Designing a minibinder against the bacterial endoribonuclease YbeY

Target sequence: MAISIQNRKNKPRIATAKAKKIAQTICAALDSTDSDLSVVLADDATIHTLNLKWRGKDKETDVLSFSQREGDAFPAPSQAPMLGDVVISMDTAQRQAQKIGHSLEDEVARLLVHGVLHLLGHDHVQGGAQSRKMKAEEARILEILKRSAV

Starting binder, 67 residues: NEEEEEEEEEMSDAGRVINILAFNAILQALRRLGVPADELAATTRRVLATFTRRERSEIARAALVGN

Computed backbone of the complex, before any changes:
């Protein structure tokens, strides 16, 4: 398993090693240790540009996920080569952390869990059973992160 | 100084992120086509260089999923 962290130069930021450890724990909790993951810690301006360009929304968002999963035309081995990329706005993460009352590292962990679940095909947009399943998985993994002292 | 790193220092953060996303998408496609692991990065850089900035953006966009 290879986890790539592309960290921004300016604050707000977290240590690259911390982000990597969070991502490793998430992938282990999802039995995805045979897959690679790319994490990009960016700013609001970067995510706003991507969100406008590709989703038609003229605003920042907290996290975007870019799946590298194969379609049905390819064999699906037990170990996928790469889950994909997760792009997080650190500016939005800091504001949300302050509002919730937890650390920036805790908020990055929360957003990264959310982004990785999307890479694995979870979805909450339509509500219902999909939304409840995704929320349950988020809660489970966040508890694992807490008990693992990450 | 490598050309990719020098350009990343001068490019907008969005442009740099698009290049990362496109690189990873191309690398996975080449892996699936059987390019050996020790050649993946170099081959990916070569293929990435054949695309315009707009084409790299389109490659990255194709992988976008909901949030």
């Amino acid at each position: 398993m290879a986890i790539s962290i592309q960290n921004r130069k300016n604050k707000p930021r977290i240590a690259t090693a911390k982000a990597k450890k969070i991502a490793q724990t998430i992938c282990a909790a999802l039995d995805s240790t045979d897959s690679d993951l790319s994490v990009v810690l960016a700013d609001d301006a970067t995510i706003h540009t991507l969100n406008l360009k590709w989703r038609g929304k003229d605003k920042e968002t907290d996290v975007l996920s870019f799946s590298q999963r194969e379609g049905d035309a390819f064999p699906a081995p037990s170990q996928a080569p790469m889950l994909g990329d997760v792009v997080i706005s650190m500016d939005t993460a800091q504001r949300q952390a302050q509002k919730i009352g937890h650390s920036l590292e805790d908020e990055v962990a929360r957003l990264l869990v959310h982004g990785v679940l999307h890479l694995l095909g979870h979805d909450h947009v339509q509500g219902g059973a999909q939304s409840r399943k995704m929320k349950a998985e988020e809660a489970r993994i966040l508890e694992i992160l807490k008990r693992s002292a990450v | 100084n490598e050309e990719e790193e020098e350009e990343e220092e001068e490019m907008s953060d969005a442009g740099r992120v698009i290049n990362i996303l496109a690189f990873n998408a191309i690398l996975q496609a080449l892996r699936r086509l059987g390019v050996p692991a020790d050649e993946l990065a170099a081959t990916t850089r070569r293929v990435l260089a054949t695309f315009t900035r707009r084409e790299r953006s389109e490659i990255a966009r194709a992988a976008l999923v909901g949030n």

The site on YbeY includes strand residues such as Ser38, Val40, Phe66 and Asp85, a helical stretch from Thr46 to Arg55, and loops carrying Arg8, Gln68 and Met82. The binder meets it with helix 2, helix 4 and its C-terminal loop. All structures and binding effects here are computed predictions, and none has been measured. Mutations are always in the binder, and the contact partners named are the target's.

Round 1. The starting design receives p.Leu27Arg and p.Ala63His. Leu27 has no steady contact, while Ala63, in helix 4, packs on target Phe66 and pairs backbones with Ser67. The mutations appear to improve predicted binding, and this becomes the working design. His63 keeps those contacts, packs on Ser67 and Gln68, and adds a hydrogen bond to the Ser67 backbone. Arg27 only grazes Met82, so the larger, polar histidine is the likelier contributor.

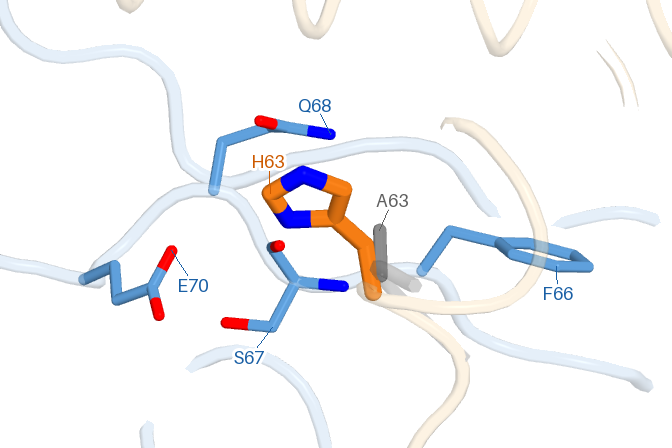
p.Ala63His beside target Phe66, Ser67 and Gln68, with the old side chain gray, the new one orange and target residues blue. Dashes in these pictures mark polar contacts in a single prediction; the text follows the consensus of the predictions, so the two can differ.

Round 2. Next come p.Ala14Gly and p.His63Ala. Ala14, in helix 2, rests on target Thr49, and His63 lies along Phe66, Ser67 and Gln68. Set against the working design, the variant is far inferior in predicted binding and is dropped. No reliable complex emerges. The starting design docks with Ala63, which casts suspicion on Gly14: glycine removes a packing methyl group and tends to destabilize helices.

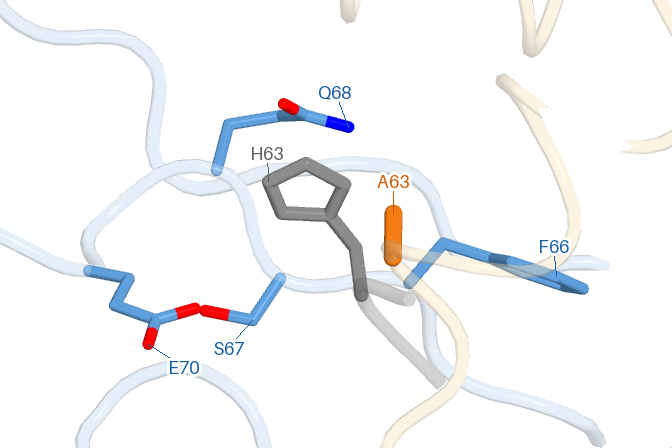
p.His63Ala near target Phe66, Ser67 and Gln68.

Round 3. This round combines p.Asp13Gly, p.Ala14Leu, p.Arg61Asn and p.Leu64Phe. Asp13 sits near the like-charged target Asp43, and Ala14 touches Thr49. Arg61 packs on Trp54 and hydrogen-bonds to its backbone, while Leu64 contacts Trp54, Arg55, Leu64 and Phe66. The modelled binder may well bind less avidly, so it is set aside. Leu14 reaches Leu50, but Asn61 loses the hydrogen bond, Phe64 leaves Trp54, and binder Ser57 loses its bond to that residue too. A looser hold on Trp54 is a plausible cause.

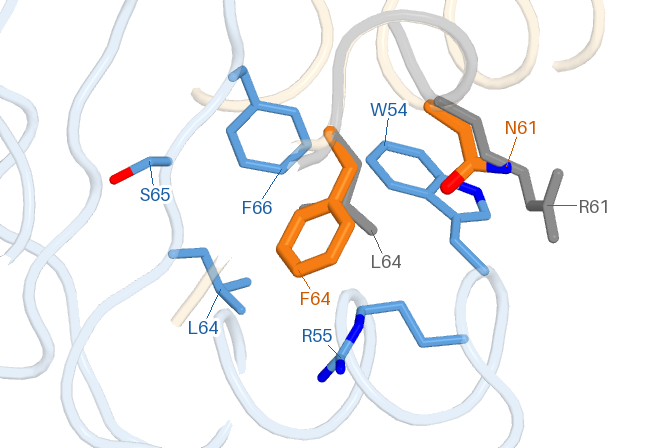
p.Leu64Phe and p.Arg61Asn near target Trp54, Arg55 and Phe66.

Round 4. The mutations are p.Ala25Leu, p.Gln28Leu, p.Arg32Tyr and p.Ala60Tyr. Ala25 brushes target Gln68, Gln28 packs on Met82, Arg32 touches Glu70 and bonds to the Gln68 backbone, and Ala60 sits on Trp54. The predicted outcome is a large loss of binding, and nothing is kept. Without a dependable pose, I can only guess that bulk at the alanine positions and lost polar groups spoil the fit.

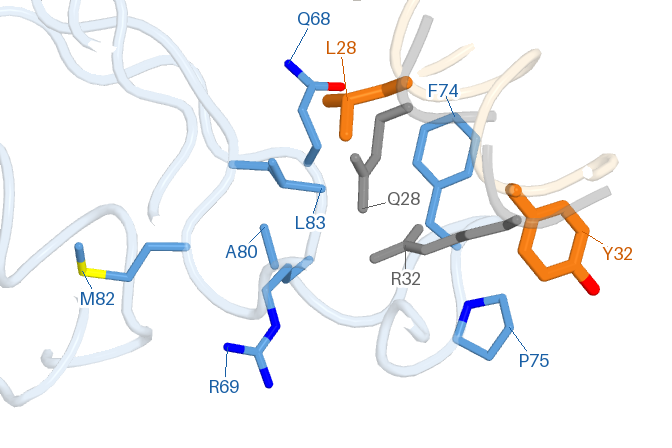
p.Arg32Tyr and p.Gln28Leu near target Gln68, Phe74 and Met82.

Round 5. Here p.Arg16Ala replaces a residue with no steady partner, and p.His63Arg replaces the histidine along target Phe66, Ser67 and Gln68. The pair appears to have no real effect on predicted binding, and the working design stays. Arg63 retains the backbone pairing and the packing on Phe66 and Ser67, though not the Gln68 contact or extra hydrogen bond. Ala16 just reaches Arg8. Histidine's particular contacts may therefore be dispensable.

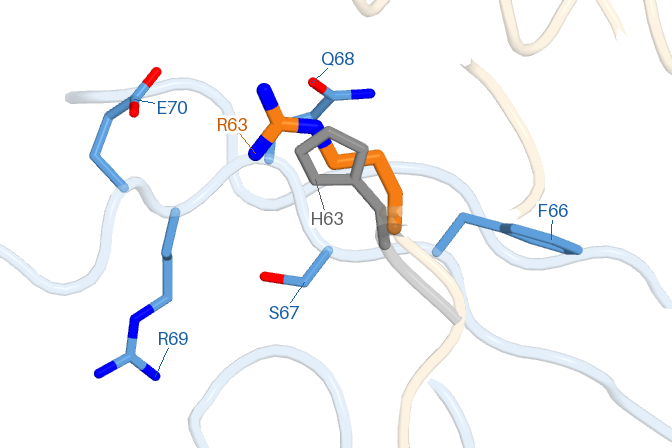
p.His63Arg beside target Phe66, Ser67 and Gln68.

Round 6. The set is p.Asp13His, p.Leu21Ile, p.Arg61Val and p.Leu64Ser. Asp13 neighbors target Asp43, and Leu21 packs on Trp54, Phe66 and Asp85. Arg61 and binder Leu64 also touch Trp54. Compared with the working design, predicted binding is much poorer, and the variant is discarded. Ile21 loses Trp54, Val61 loses the backbone hydrogen bond, and Ser64 keeps only Phe66. Stripping cover from this aromatic patch probably accounts for much of the drop.

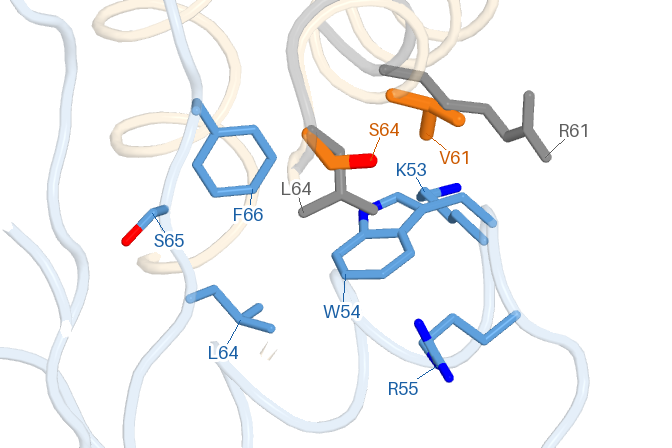
p.Leu64Ser and p.Arg61Val near target Trp54, Arg55 and Phe66.

Round 7. Now p.Glu8Ala alters a helix 1 residue with no steady contact, and p.Gln28Glu alters the helix 2 residue lying on target Met82. With these, the binder may well bind more avidly in the model, and both are carried forward. Glu28 packs on Gln68 as well as Met82 and hydrogen-bonds to the Met82 backbone, for which a carboxylate is a good acceptor. Ala8 remains without a partner, making Glu28 the more plausible source of the gain.

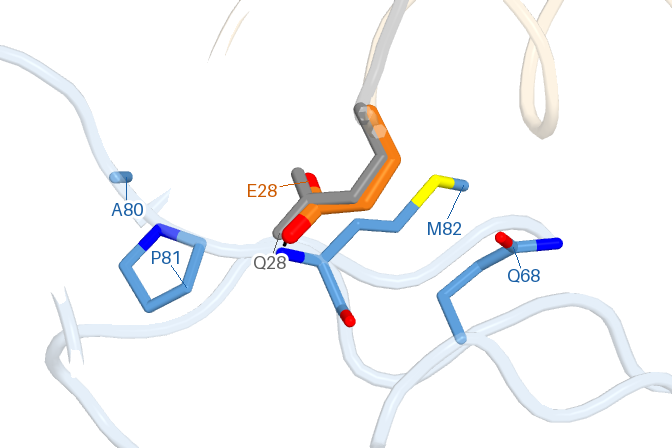
p.Gln28Glu near target Gln68, Pro81 and Met82.

Round 8. This variant carries p.Asp13Glu, p.Arg16Lys, p.Ala41Glu and p.Arg53Met. Asp13 is close to target Asp43, and the others have no steady contacts. The computed outcome is a gain in binding, and all four join the working design. Glu13 forms a salt bridge with Arg8, Lys16 packs on Arg8 despite their shared charge, and Glu41 and Met53 make no steady contact. The longer acid plausibly trades repulsion for attraction, though its effect is not isolated.

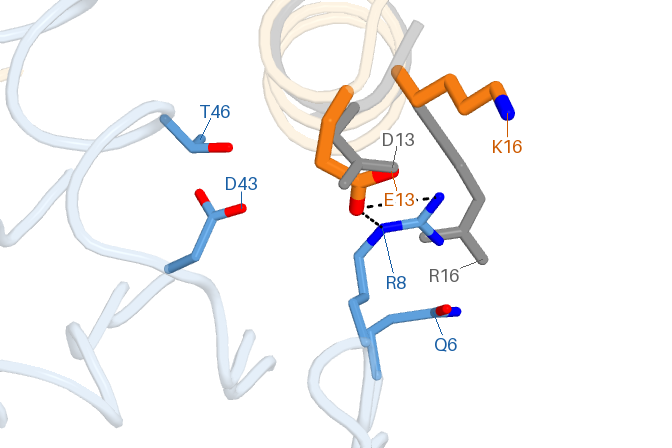
p.Asp13Glu and p.Arg16Lys near target Arg8, Asp43 and Thr46.

Round 9. Both p.Glu6Asp and p.Met11Lys fall in helix 1, at positions without steady target contacts. They appear to leave predicted binding unchanged and are not adopted. Neither new side chain finds a partner, which fits the result.

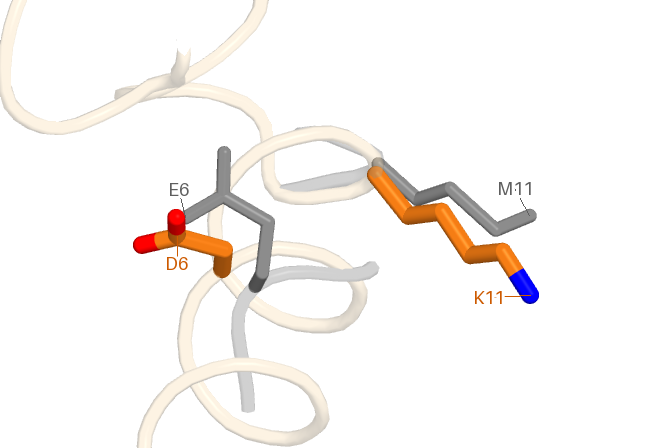
p.Glu6Asp and p.Met11Lys, with no target residue near enough to draw.

Round 10. With p.Glu13Ser and p.Arg27Trp, the residues replaced are the salt-bridge partner of target Arg8 and an arginine that grazes Met82. Against the working design, modelled binding is inferior, so both are rejected. Ser13 only skims Arg8 and Thr46, and Trp27 makes no steady contact. The missing salt bridge is the simplest explanation, consistent with round 8.

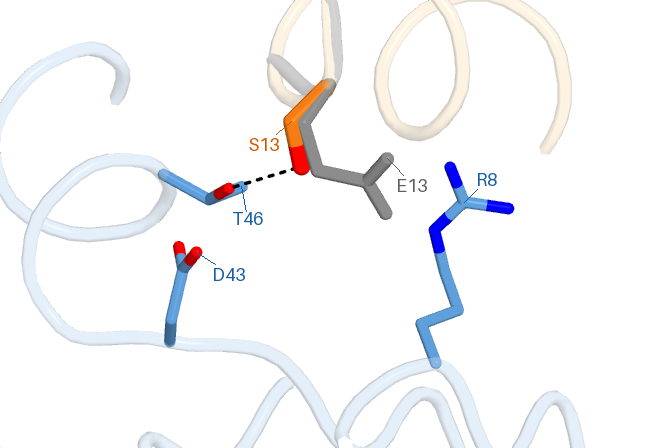
p.Glu13Ser near target Arg8, Asp43 and Thr46.

Round 11. Here p.Met11Lys is paired with p.Ser12Thr, in the loop before helix 2. Neither original residue steadily touches the target. By prediction, the binder may well bind just as before, and the working design stands. The replacements also lack partners, so this corner seems tolerant.

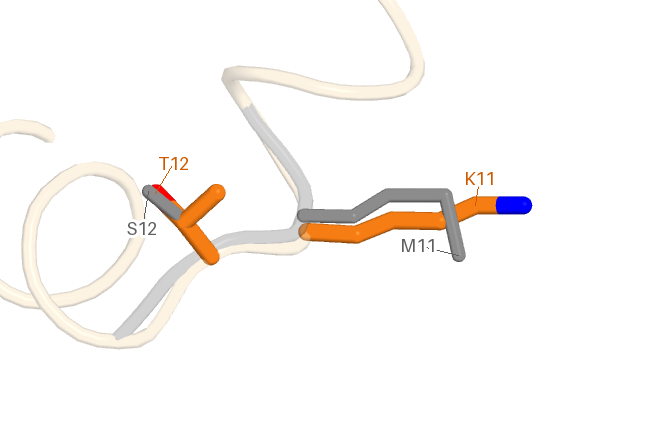
p.Met11Lys and p.Ser12Thr, with no target residue close enough to show.

Round 12. The mutations are p.Lys16Phe, p.Ile20Val, p.Ala25Ser and p.Asn67Asp. Lys16 lies on target Arg8, Ile20 packs on Gln6, Ala25 brushes Gln68, and the terminal Asn67 lightly touches Arg55, His118 and nearby residues. The predicted outcome is no real change in binding, and none is kept. Phe16 packs on Gln6 and Arg8, Ser25 hydrogen-bonds to Gln68, and Asp67 forms a salt bridge with Arg55. However, Val20 makes only glancing contacts and binder Glu28 loses its packing on Met82, so gains and losses may cancel.

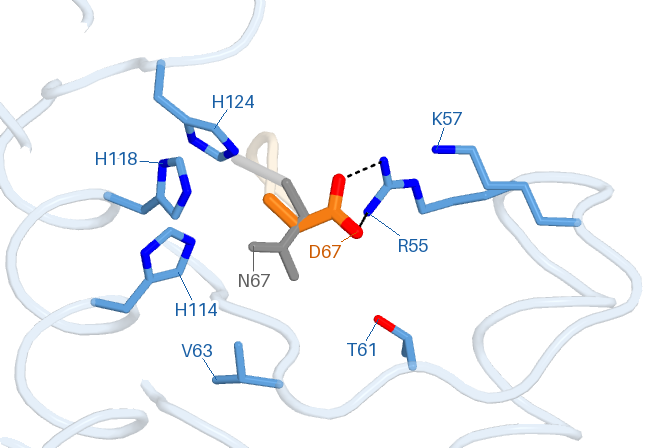
p.Asn67Asp near target Arg55, His114 and His118.

Round 13. Next are p.Val17Ile and p.Leu64Phe. Val17 packs on target Val40 and Thr46, and binder Leu64 on Trp54, Arg55, Leu64 and Phe66. These appear to make little difference to computed binding, so the working design is unchanged. Ile17 adds Arg8, while Phe64 again gives up Trp54. Both positions seem to accept a larger hydrophobe, at least together, suggesting that Phe64 alone does not explain round 3.

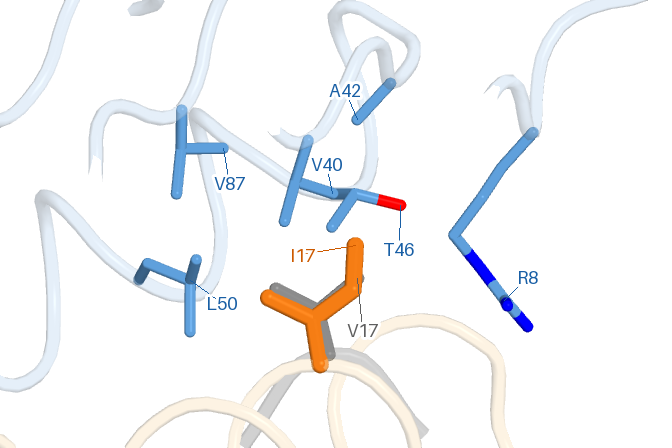
p.Val17Ile near target Arg8, Val40 and Thr46.

Round 14. This round introduces p.Leu21Gln and p.Asn67Phe. Leu21 packs on target Trp54, Phe66 and Asp85, whereas Asn67 has only light contacts. Set beside the working design, the variant is predicted to bind far more weakly and is abandoned. No trustworthy pose is obtained. A polar amide against the aromatic patch is my main suspect, although the bulky Phe67 could contribute.

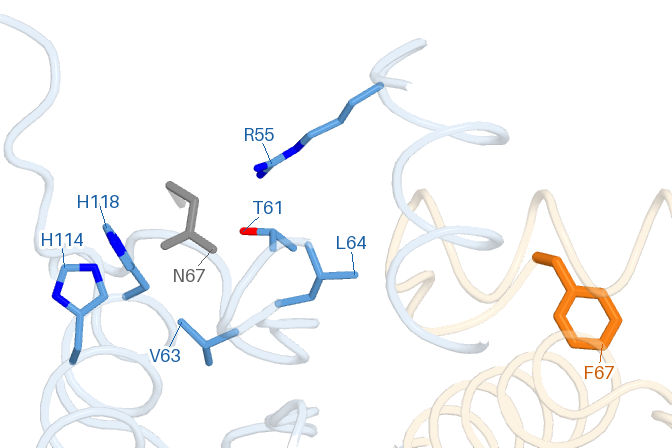
p.Asn67Phe, overlaid on the earlier design's pose, near target Arg55, His114 and His118.

Round 15. The set is p.Asn24Arg, p.Arg31Phe, p.Arg32Tyr and p.Arg61Tyr. Asn24 hydrogen-bonds to target Ser38 and Asp85, Arg31 packs on Pro81, and Arg32 and Arg61 bond to the backbones of Gln68 and Trp54, respectively. The modelled binder may well bind much less avidly, and it is not retained. The complex cannot be placed with confidence. Disrupting these hydrogen bonds while adding bulk is a reasonable explanation, but no single mutation can be blamed.

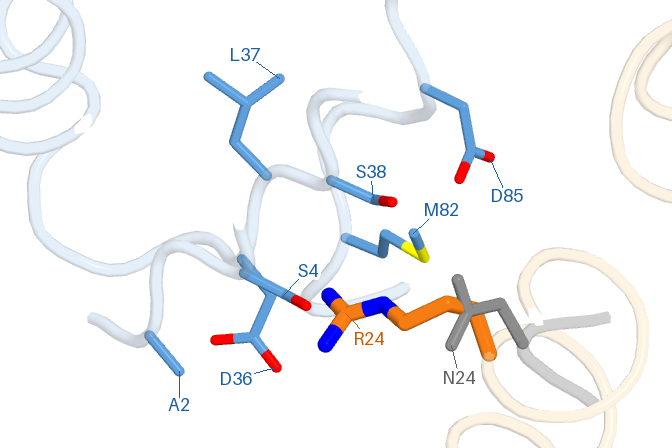
p.Asn24Arg near target Ser38, Met82 and Asp85.

Round 16. Here p.Glu28Gln and p.Met53Arg restore two starting residues. Glu28 packs on target Gln68 and Met82, and Met53 has no steady partner. The predicted outcome is a loss of binding, so the working design stays. Gln28 keeps Met82 but loses Gln68, and Arg53 finds no partner. With round 7, this points toward glutamate at 28, although both comparisons include a second mutation.

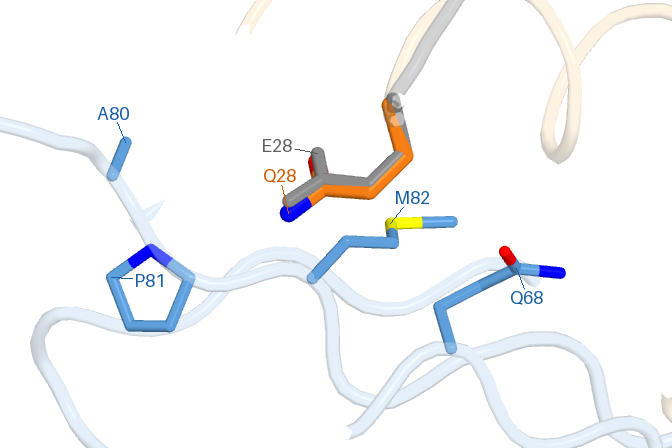
p.Glu28Gln near target Gln68, Pro81 and Met82.

The best design overall comes from round 8 and carries p.Glu8Ala, p.Asp13Glu, p.Arg16Lys, p.Leu27Arg, p.Gln28Glu, p.Ala41Glu, p.Arg53Met and p.Ala63His. It is predicted to bind far better than the start, with a confidently modelled interface.

Final sequence: NEEEEEEAEEMSEAGKVINILAFNAIREALRRLGVPADELEATTRRVLATFTMRERSEIARAHLVGN

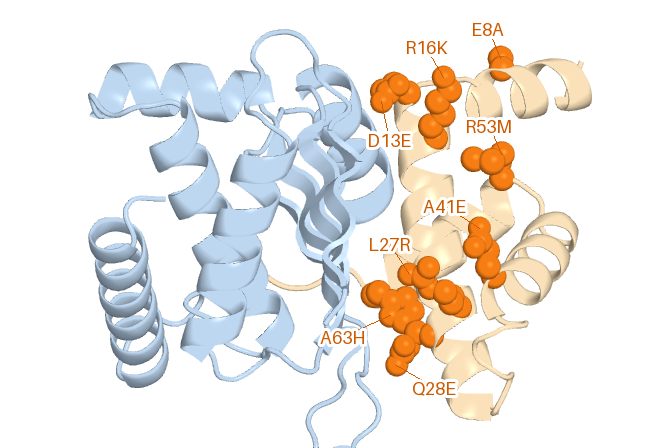
The whole final complex, with the target pale blue, the binder pale orange and side chains that differ from the start as orange spheres.

So what does YbeY want? The predictions favor hydrophobic cover over its Trp54 and Phe66, supplied by binder Ile18, Leu21, Ala60 and Leu64, with Arg61 and Ser57 hydrogen-bonding to Trp54. Binder Ala14 and Val17 pack against target Thr49, Thr46 and Val40. Around this core, the models favor glutamate at 13 to reach target Arg8, glutamate at 28 beside Gln68 and Met82, and the compact Asn24 bonding to Ser38 and Asp85. Binder residues 63 and 65 pair backbones with target Ser67 and Ser65, and either histidine or arginine seems to suit position 63.

The predictions argue against glycine at 14, polar residues at 21 or 64, shorter side chains at 13 or 61, and crowding the interface with several bulky replacements at once. Since every round changes multiple residues, each of these preferences remains an inference.